The surface to be recognized, on a putative invertase inhibitor from Proteaceae, posed a problem of mixed chemistry. Across its helices and an adjoining loop, nonpolar side chains lay among acids, lysines and a histidine. A nanobody had to cover the greasy parts without stripping water from polar groups and leaving them unpaired. All structures and outcomes here came from a predictive model rather than from experiment, and real binding may differ.

Target: MERVLTHIVDADIINDTCQKTTQGDKNVHLDFCVKVLGEDPKSHIADLQGLGIIPLNLIKSNATNIGSRIRQLLNDQTVAPDVKKGLQACQKTYSNASSNIKEAIGAFNSKDYNTANVKVSAVMDASSNCEDGFKGLKSPLTAEKNSFFQLIAIALAITKMV

Starting nanobody: QVQLQESGGGLVQAGGSLRLSCAASGSIDIILTMGWYRQAPGKQRELVAVIARVDTAYADSVKGRFTISRDNAKNTVYLQMDSLRPEDTAVYYCNALALGKLLKRYWGQGTQVTVSS

A model of the two together, with the target as the first chain:
Amino acid sequence: MERVLTHIVDADIINDTCQKTTQGDKNVHLDFCVKVLGEDPKSHIADLQGLGIIPLNLIKSNATNIGSRIRQLLNDQTVAPDVKKGLQACQKTYSNASSNIKEAIGAFNSKDYNTANVKVSAVMDASSNCEDGFKGLKSPLTAEKNSFFQLIAIALAITKMV
Amino acid sequence: QVQLQESGGGLVQAGGSLRLSCAASGSIDIILTMGWYRQAPGKQRELVAVIARVDTAYADSVKGRFTISRDNAKNTVYLQMDSLRPEDTAVYYCNALALGKLLKRYWGQGTQVTVSS
């Protein structure tokens, strides 16, 4: 019955959130957004604030994974010296990103959405600056960055909707 | 289109156990999550348990007593309900969340669970 379905709002809120996010940022794909938010079982009980925690946690885990990958590449003797120089700069960037995302999560949980937005924006700027360091070179982090930027855009959009 | 078929409801005494099953079929879309909701007379439908590929979530009222599980080969989810209480009496609905262009939610017909004192 359609009236019963109106009391279970998680699918509608995710679809609406992702449609708004993709309208504001053409680099965010609608299928990526709805999949990322919908596949977390906690989204079934989430209001908009609870929904915002999902991308924040994914940013945190992805920043950690990227940092680990950078350390692995820096220890790989087959990686060119110019690429290693770029990776060394990115190592500090993703370490700072991990700190900023931890602060963003804390602020978001305390309903300080302005602070959360500022800290998530700093994570995006840092990731952009890291990728700028590879201009003229083949970045070893492009796939990880594309997913990471989309997660950040989703989190930023939600901080403005709450 | 996803079709959901529940089974396993019935009458049980307080402290007893039941196992619900839900088989999914007929989908072109990727199923992201499956789960169970329940509706007691005069109450709103509420989440009981959800299972995704790697994680689960439970309503606080059933944690430690109910366990959701999935058999991917049979495309079936189960709800093991232990230490049942009269307040668990409800119609239990299987639910699937599927990914098409947008998320779409599918429901089973429901199965009655009655827990007597």
């Amino acid at each position: 019955m359609e009236r019963v379905l109106t009391h279970i709002v998680d699918a509608d809120i995710i679809n609406d959130t992702c449609q708004k996010t993709t309208q504001g940022d053409k680099n965010v794909h609608l299928d990526f957004c709805v999949k990322v938010l919908g596949e977390d079982p906690k989204s079934h009980i989430a209001d908009l604030q609870g929904l915002g925690i999902i991308p924040l946690n994914l940013i945190k885990s992805n920043a950690t994974n990227i940092g680990s990958r950078i350390r692995q590449l820096l220890n790989d003797q087959t990686v060119a010296p110019d690429v290693k120089k770029g990776l060394q700069a990115c190592q500090k960037t993703y370490s700072n990103a991990s700190s900023n995302i931890k602060e963003a999560i804390g602020a978001f949980n305390s309903k300080d959405y302005n602070t959360a937005n500022v800290k998530v924006s700093a994570v995006m700027d840092a990731s952009s600056n890291c990728e700028d360091g590879f201009k003229g070179l083949k970045s070893p982090l492009t796939a990880e960055k594309n997913s990471f930027f989309q997660l950040i855009a989703i989190a930023l959009a939600i901080t403005k909707m709450v | 289109q996803v079709q959901l078929q529940e089974s396993g409801g019935g009458l049980v005494q307080a402290g007893g156990s039941l196992r619900l099953s839900c088989a999914a079929s007929g989908s072109i879309d990727i199923i992201l999550t499956m789960g169970w909701y329940r509706q007691a007379p005069g109450k709103q439908r509420e989440l009981v348990a959800v299972i995704a590929r790697v994680d689960t979530a439970y309503a606080d009222s059933v944690k430690g007593r109910f366990t959701i599980s999935r058999d991917n080969a049979k495309n079936t989810v189960y709800l093991q309900m232990d230490s049942l209480r009269p307040e668990d009496t409800a119609v239990y609905y299987c639910n699937a969340l599927a990914l098409g262009k947008l998320l779409k939610r599918y429901w089973g017909q429901g199965t009655q669970v009655t827990v007597s004192s």

Residues are numbered sequentially along each chain, not by an antibody scheme. Every change was made in the binder, on the best design so far, called the current lead.

L32E with T56V gave a poorer predicted binder than the starting design. In CDR1, L32 had rested against target K35, G38 and E39, while T56 in CDR2 only grazed target P41. The model could not place the variant reliably. A glutamate at 32 might pair with the lysine, but it would also bring negative charge toward E39 and remove a nonpolar surface. That was a plausible cost, though it could not be separated from the effect of T56V.

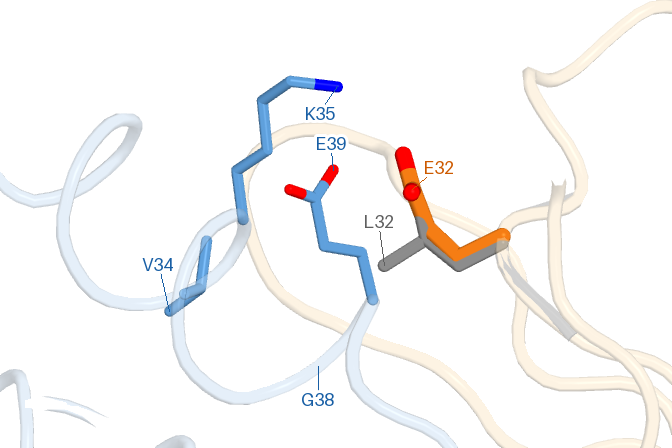
L32E beside target V34, K35, G38 and E39, with the old side chain gray, the new one orange and target residues blue. Each close-up shows one of several predicted models, with close polar atoms joined by dashes; the text goes by what most predictions agree on, which may be fewer bonds.

The next design combined L97K and L102G in CDR3, and predicted affinity fell sharply. L97 had lain over target G38, and L102 against target N15, Q19 and L30. No dependable arrangement of the complex emerged. Glycine has no side chain to replace the lost leucine and loosens a loop, while lysine would place a charge against a helix surface with no obvious partner, so either could have done the damage.

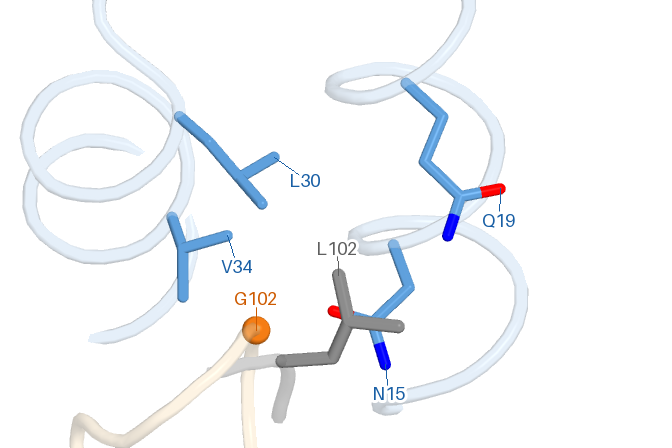
L102G with target N15, Q19, L30 and V34.

K104R and R105E, also in CDR3, were together favored by the calculation, and this design became the current lead. Position 104 made no lasting contact with either side chain. R105 had touched target I8, formed a salt bridge with target D10 and hydrogen-bonded to target H44, whereas E105 merely brushed target V9, D10 and A11. Binder W107 also lost its contact with I8. The contacts did not explain the gain, but the modelled salt bridge was evidently dispensable.

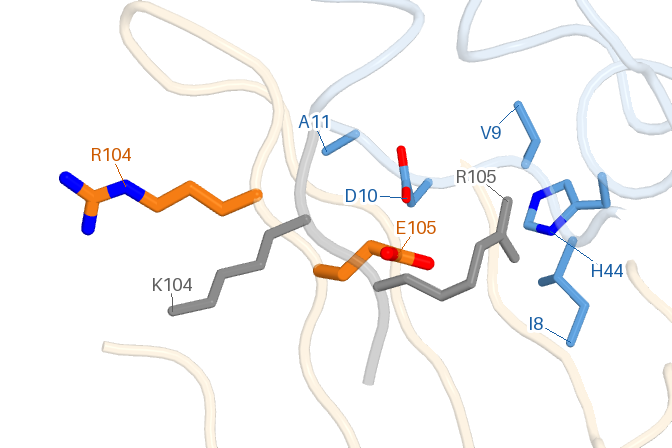
K104R and R105E with target I8, V9, D10, A11 and H44.

R53G, alone in CDR2, was predicted to be very harmful. R53 had no persistent contact with the target, yet without it the binder's placement became uncertain. Glycine may have made the loop too flexible, or the positive charge may have helped at a distance near the acidic target E39.

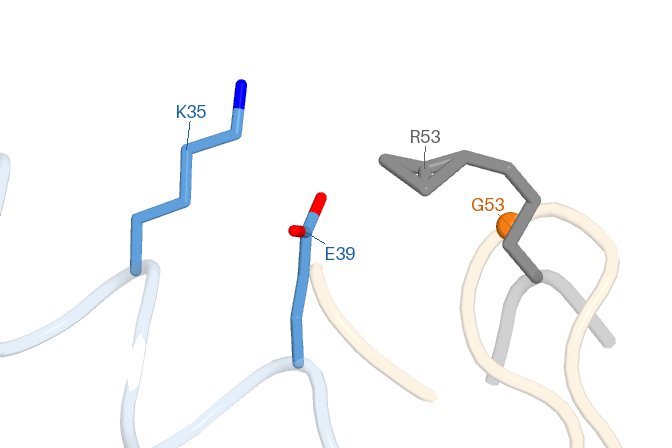
R53G with target K35 and E39.

With T33V and L103F, the design was a much poorer predicted binder, and its docking was unresolved. T33 in CDR1 had lain against target E39 and hydrogen-bonded to target H44. Valine has nearly the same shape but lacks the hydroxyl. L103 in CDR3 had fitted against target A11, I14 and V34, with its backbone bonded to target N15, and a rigid ring may have been too large there. The pairing left the blame undivided.

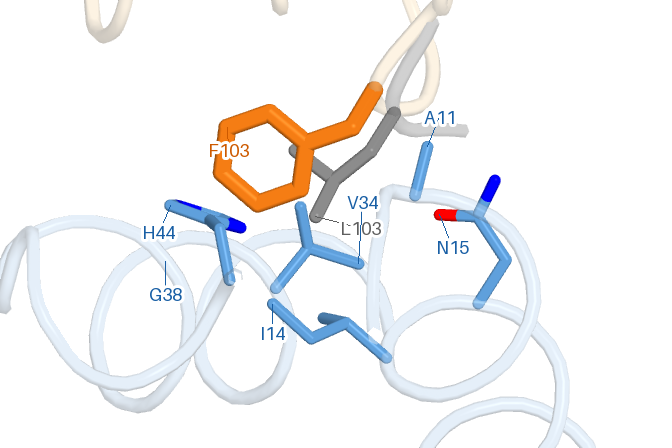
L103F with target A11, I14, N15, V34, G38 and H44.

L103K together with E105D was strongly disfavored by the calculation, which settled on no credible complex. Lysine put a charged group where leucine had met the nonpolar target A11, I14 and V34, probably at a heavy cost in lost hydration. Aspartate shortened a side chain that had only skimmed target V9, D10 and A11. The lysine was the likelier culprit, though it was not tested alone.

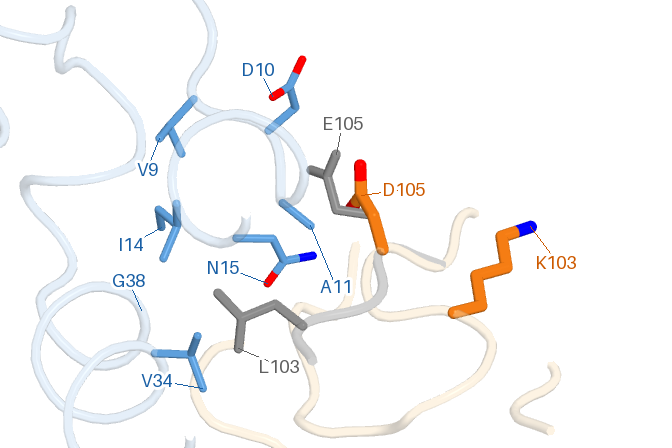
L103K and E105D, laid onto the earlier design's pose, with target V9, D10, A11, I14, N15, V34 and G38.

D55I was predicted to weaken binding greatly. D55 in CDR2 had sat against target P41, and a hydrocarbon might seem a natural partner for a proline ring, but the variant could not be positioned with any certainty. The aspartate may have mattered for the shape of the loop, since this residue often stabilizes turns that a branched isoleucine accommodates poorly.

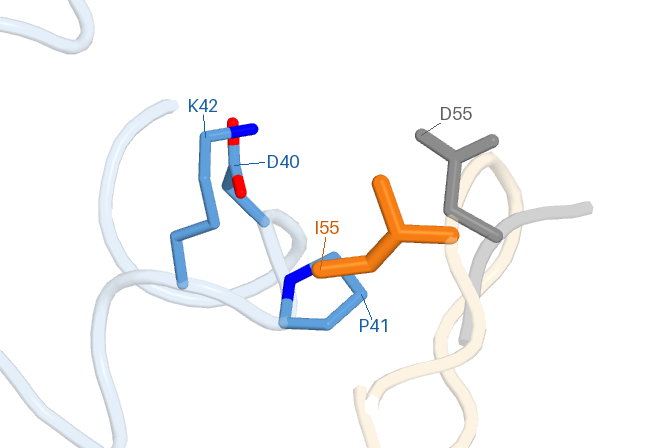
D55I, laid onto the earlier design's pose, with target D40, P41 and K42.

A57L, two residues further along CDR2, raised predicted affinity and was carried forward in the current lead. Alanine had reached only target P41, while leucine spanned both P41 and target I45, presumably burying more of this nonpolar patch. The interface also gained contacts elsewhere. Framework Y37 formed a hydrogen bond to the backbone of target V9, binder L97 reached the same valine, and framework W107 returned to target I8.

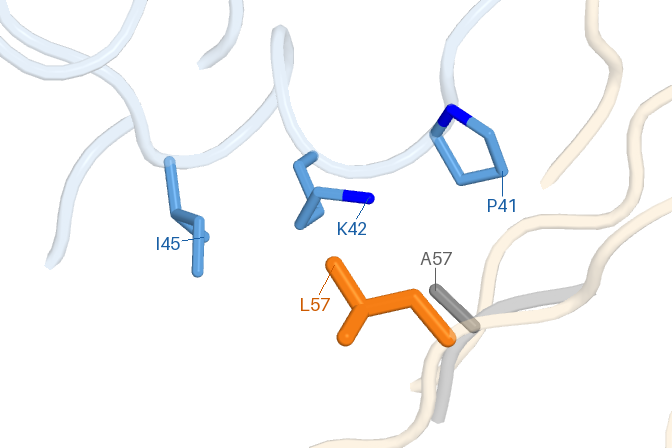
A57L with target P41, K42 and I45.

After T33Y, predicted affinity dropped steeply. Threonine's contact with target E39 and hydrogen bond to target H44 gave way to a faint touch of tyrosine on target G38. The binder sat differently, with its L97 leaving target V9 and its D55 approaching the like charge of target D40. Binder E105 moved away from target D10, but any relief was not enough. Position 33 appeared to need a small side chain able to bond to the histidine.

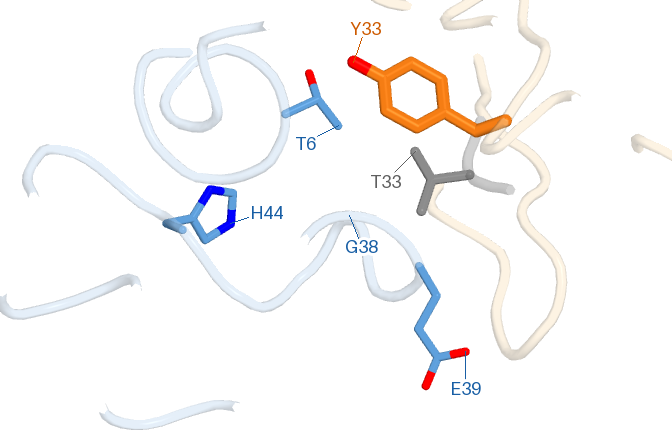
T33Y with target T6, G38, E39 and H44.

D55F and T56R made a far poorer predicted binder, with no trustworthy binding geometry. Both positions had faced target P41, D55 closely and T56 marginally. The result matched the earlier loss of the aspartate, although a long, charged arginine at 56 could have disturbed CDR2 as well.

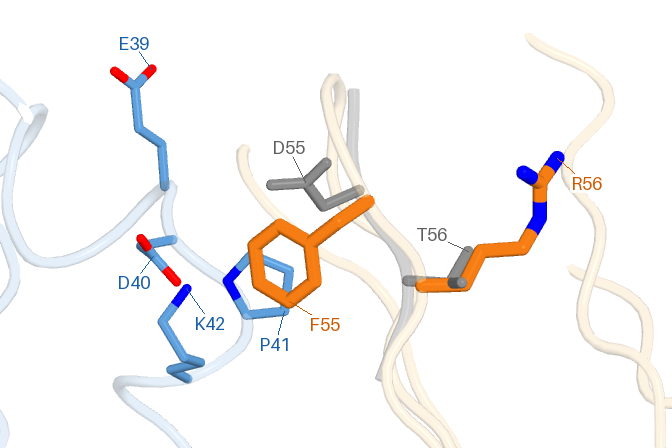
D55F and T56R, laid onto the earlier design's pose, with target E39, D40, P41 and K42.

Pairing L103K with E105I was predicted to be severely harmful. K103 kept no regular contact, giving up leucine's hold on target I14 and V34 and the backbone bond to target N15. In the current lead, E105 lay against target V9 and A11 and hydrogen-bonded to the A11 backbone, despite the nearby negative charge of target D10. Isoleucine removed that repulsion but kept only a nonpolar contact with A11. Binder Y37 and R45 also left target I8, and Y37 lost its bond to V9. New contacts from binder L99 to target D31 and binder R104 to target N15 did not compensate.

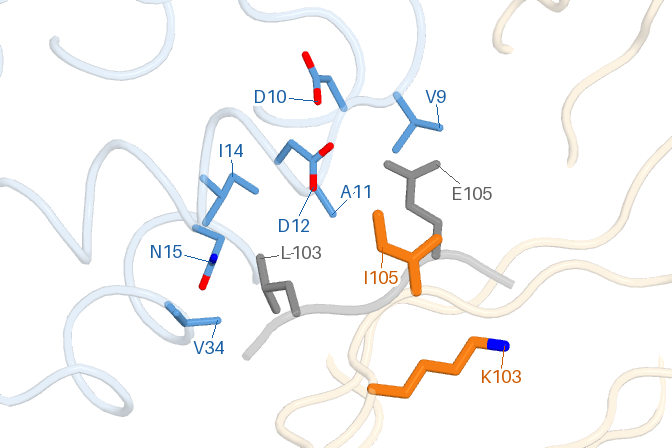
L103K and E105I with target V9, D10, A11, D12, I14, N15 and V34.

I28T with D55S was heavily disfavored by the calculation, and the orientation of the binder was left in doubt. I28 in CDR1 had made no consistent target contact, while D55 had adjoined target P41. Serine is small and polar, so if position 55 was responsible, polarity alone could not stand in for the carboxylate. An indirect effect of I28T on CDR1 remained possible.

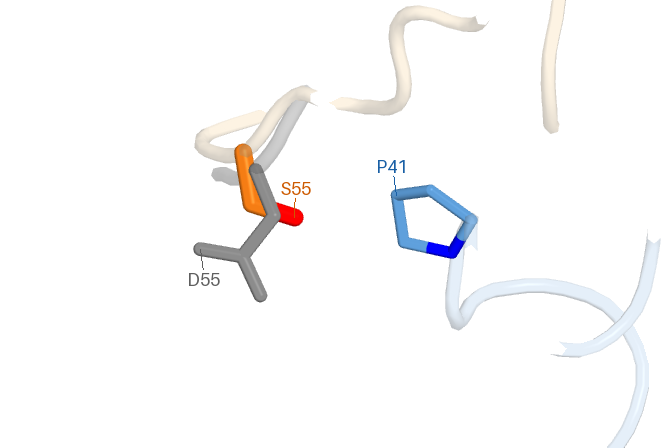
D55S with target P41.

T33L and L97F together were predicted to weaken binding substantially. L33 spread along target G38, E39, D40, P41 and H44, but could not make threonine's hydrogen bond to the histidine. F97 kept target G38 and exchanged target V9 for H44, while binder L103 added target A11 and G38. Meanwhile binder Y37 and R45 lost target I8, and the bond from Y37 to V9 broke. Extra bulk in the middle of the interface may have pried its edge away from the target loop.

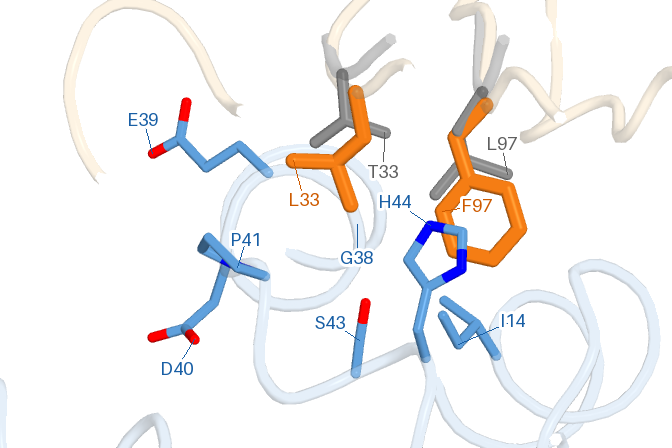
T33L and L97F with target I14, G38, E39, D40, P41, S43 and H44.

For T33K with N95S, predicted affinity fell a long way and the model found no convincing fit. Lysine might have paired with target E39, but it was much longer than the threonine that had bonded to target H44. N95 in CDR3 had been only lightly in touch with target V9 and H44. The result agreed with a need for a small polar residue at 33, without excluding a role for N95.

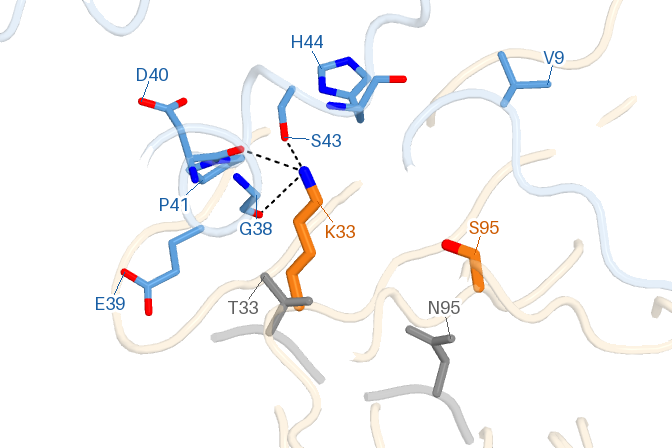
T33K and N95S with target V9, G38, E39, D40, P41, S43 and H44.

L32N combined with L57V yielded a much poorer predicted binder whose position on the target was ill defined. Asparagine, like glutamate before it, put a polar group where L32 had covered target K35, G38 and E39. Valine may have been too short to bridge target P41 and I45 as L57 had. Either loss of nonpolar cover could have contributed.

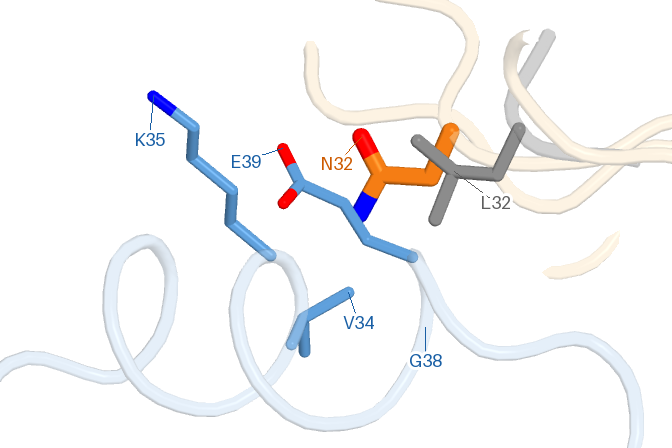
L32N with target V34, K35, G38 and E39.

L57F with L102W was disfavored by the calculation. F57 retained target P41 and I45 and added target K42, while W102 retained target N15 and L30 and added target Q19. Binder L103 gained target A11 but slipped off target V34. The rings thus extended onto polar residues, and may have unsettled a better nonpolar fit nearby. Touching more of the target did not improve the prediction.

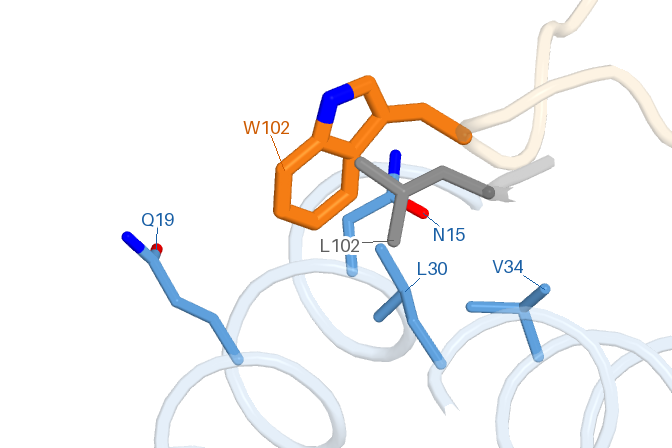
L102W with target N15, Q19, L30 and V34.

A52Y in CDR2 was predicted to do considerable harm. Tyrosine preserved alanine's contact with target P41 and also lay against target E39 and hydrogen-bonded to it, while binder E105 lost its close contact with target A11. These differences hardly accounted for so large a penalty. The ring may have strained a space suited to a methyl group.

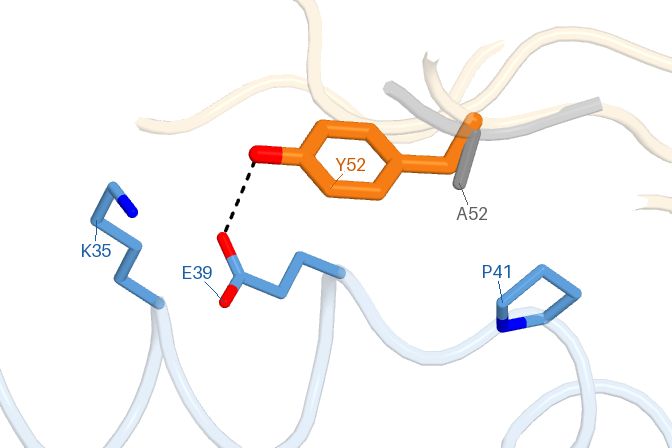
A52Y with target K35, E39 and P41.

V50R, also in CDR2, lowered predicted affinity drastically. Arginine met the same target residues as valine, P41 and H44, and binder L57 gained target K42. However, binder T33 lost its hydrogen bond to H44, and binder Y37 lost both target I8 and its bond to target V9. A long, charged side chain probably crowded the histidine's surroundings and disrupted the neighboring bonds.

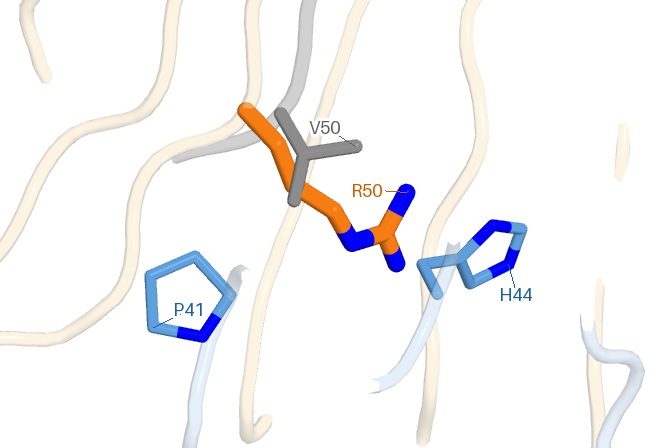
V50R with target P41 and H44.

The best design overall carried A57L, K104R and R105E. It was a far better predicted binder than the starting nanobody, and its interface was modelled with confidence.

Final nanobody: QVQLQESGGGLVQAGGSLRLSCAASGSIDIILTMGWYRQAPGKQRELVAVIARVDTLYADSVKGRFTISRDNAKNTVYLQMDSLRPEDTAVYYCNALALGKLLREYWGQGTQVTVSS

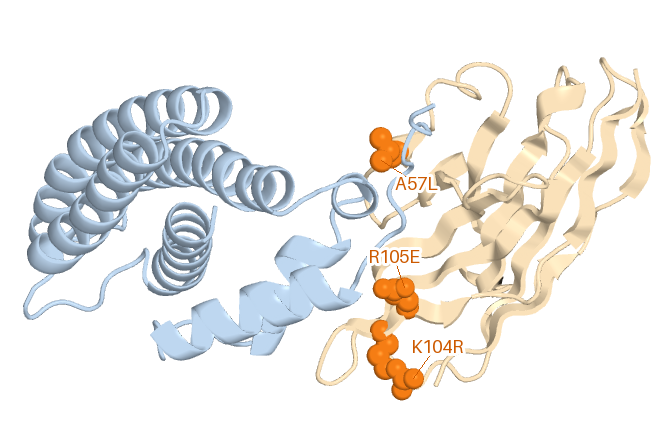
The whole final complex, with the target pale blue, the binder pale orange and side chains that differ from the start as orange spheres.

For this target, the predictions favored medium-sized aliphatic side chains around a few well-placed hydrogen bonds. Target H44 was held by binder T33 and Y37, and no replacement for the threonine was tolerated in the designs tried. Target P41 was best surrounded by compact V50 and A52, aspartate at 55, and a leucine at 57 that also reached target I45. Binder leucines 32, 97, 99, 102 and 103 covered the helical face around target I14, L30, V34 and G38, although the evidence for keeping them came from paired changes and L99 went untested. Framework Y37, R45 and W107 met target I8, and framework L47 met target I45. The calculation preferred R104 with E105 as a pair, even beside target D10, and R53 over glycine despite its lack of direct contact. It argued against aromatic bulk at 33 and 52, charge on the nonpolar contacts at 50 and 103, and any added contact that came at the expense of the bonds to target H44 or the V9 backbone.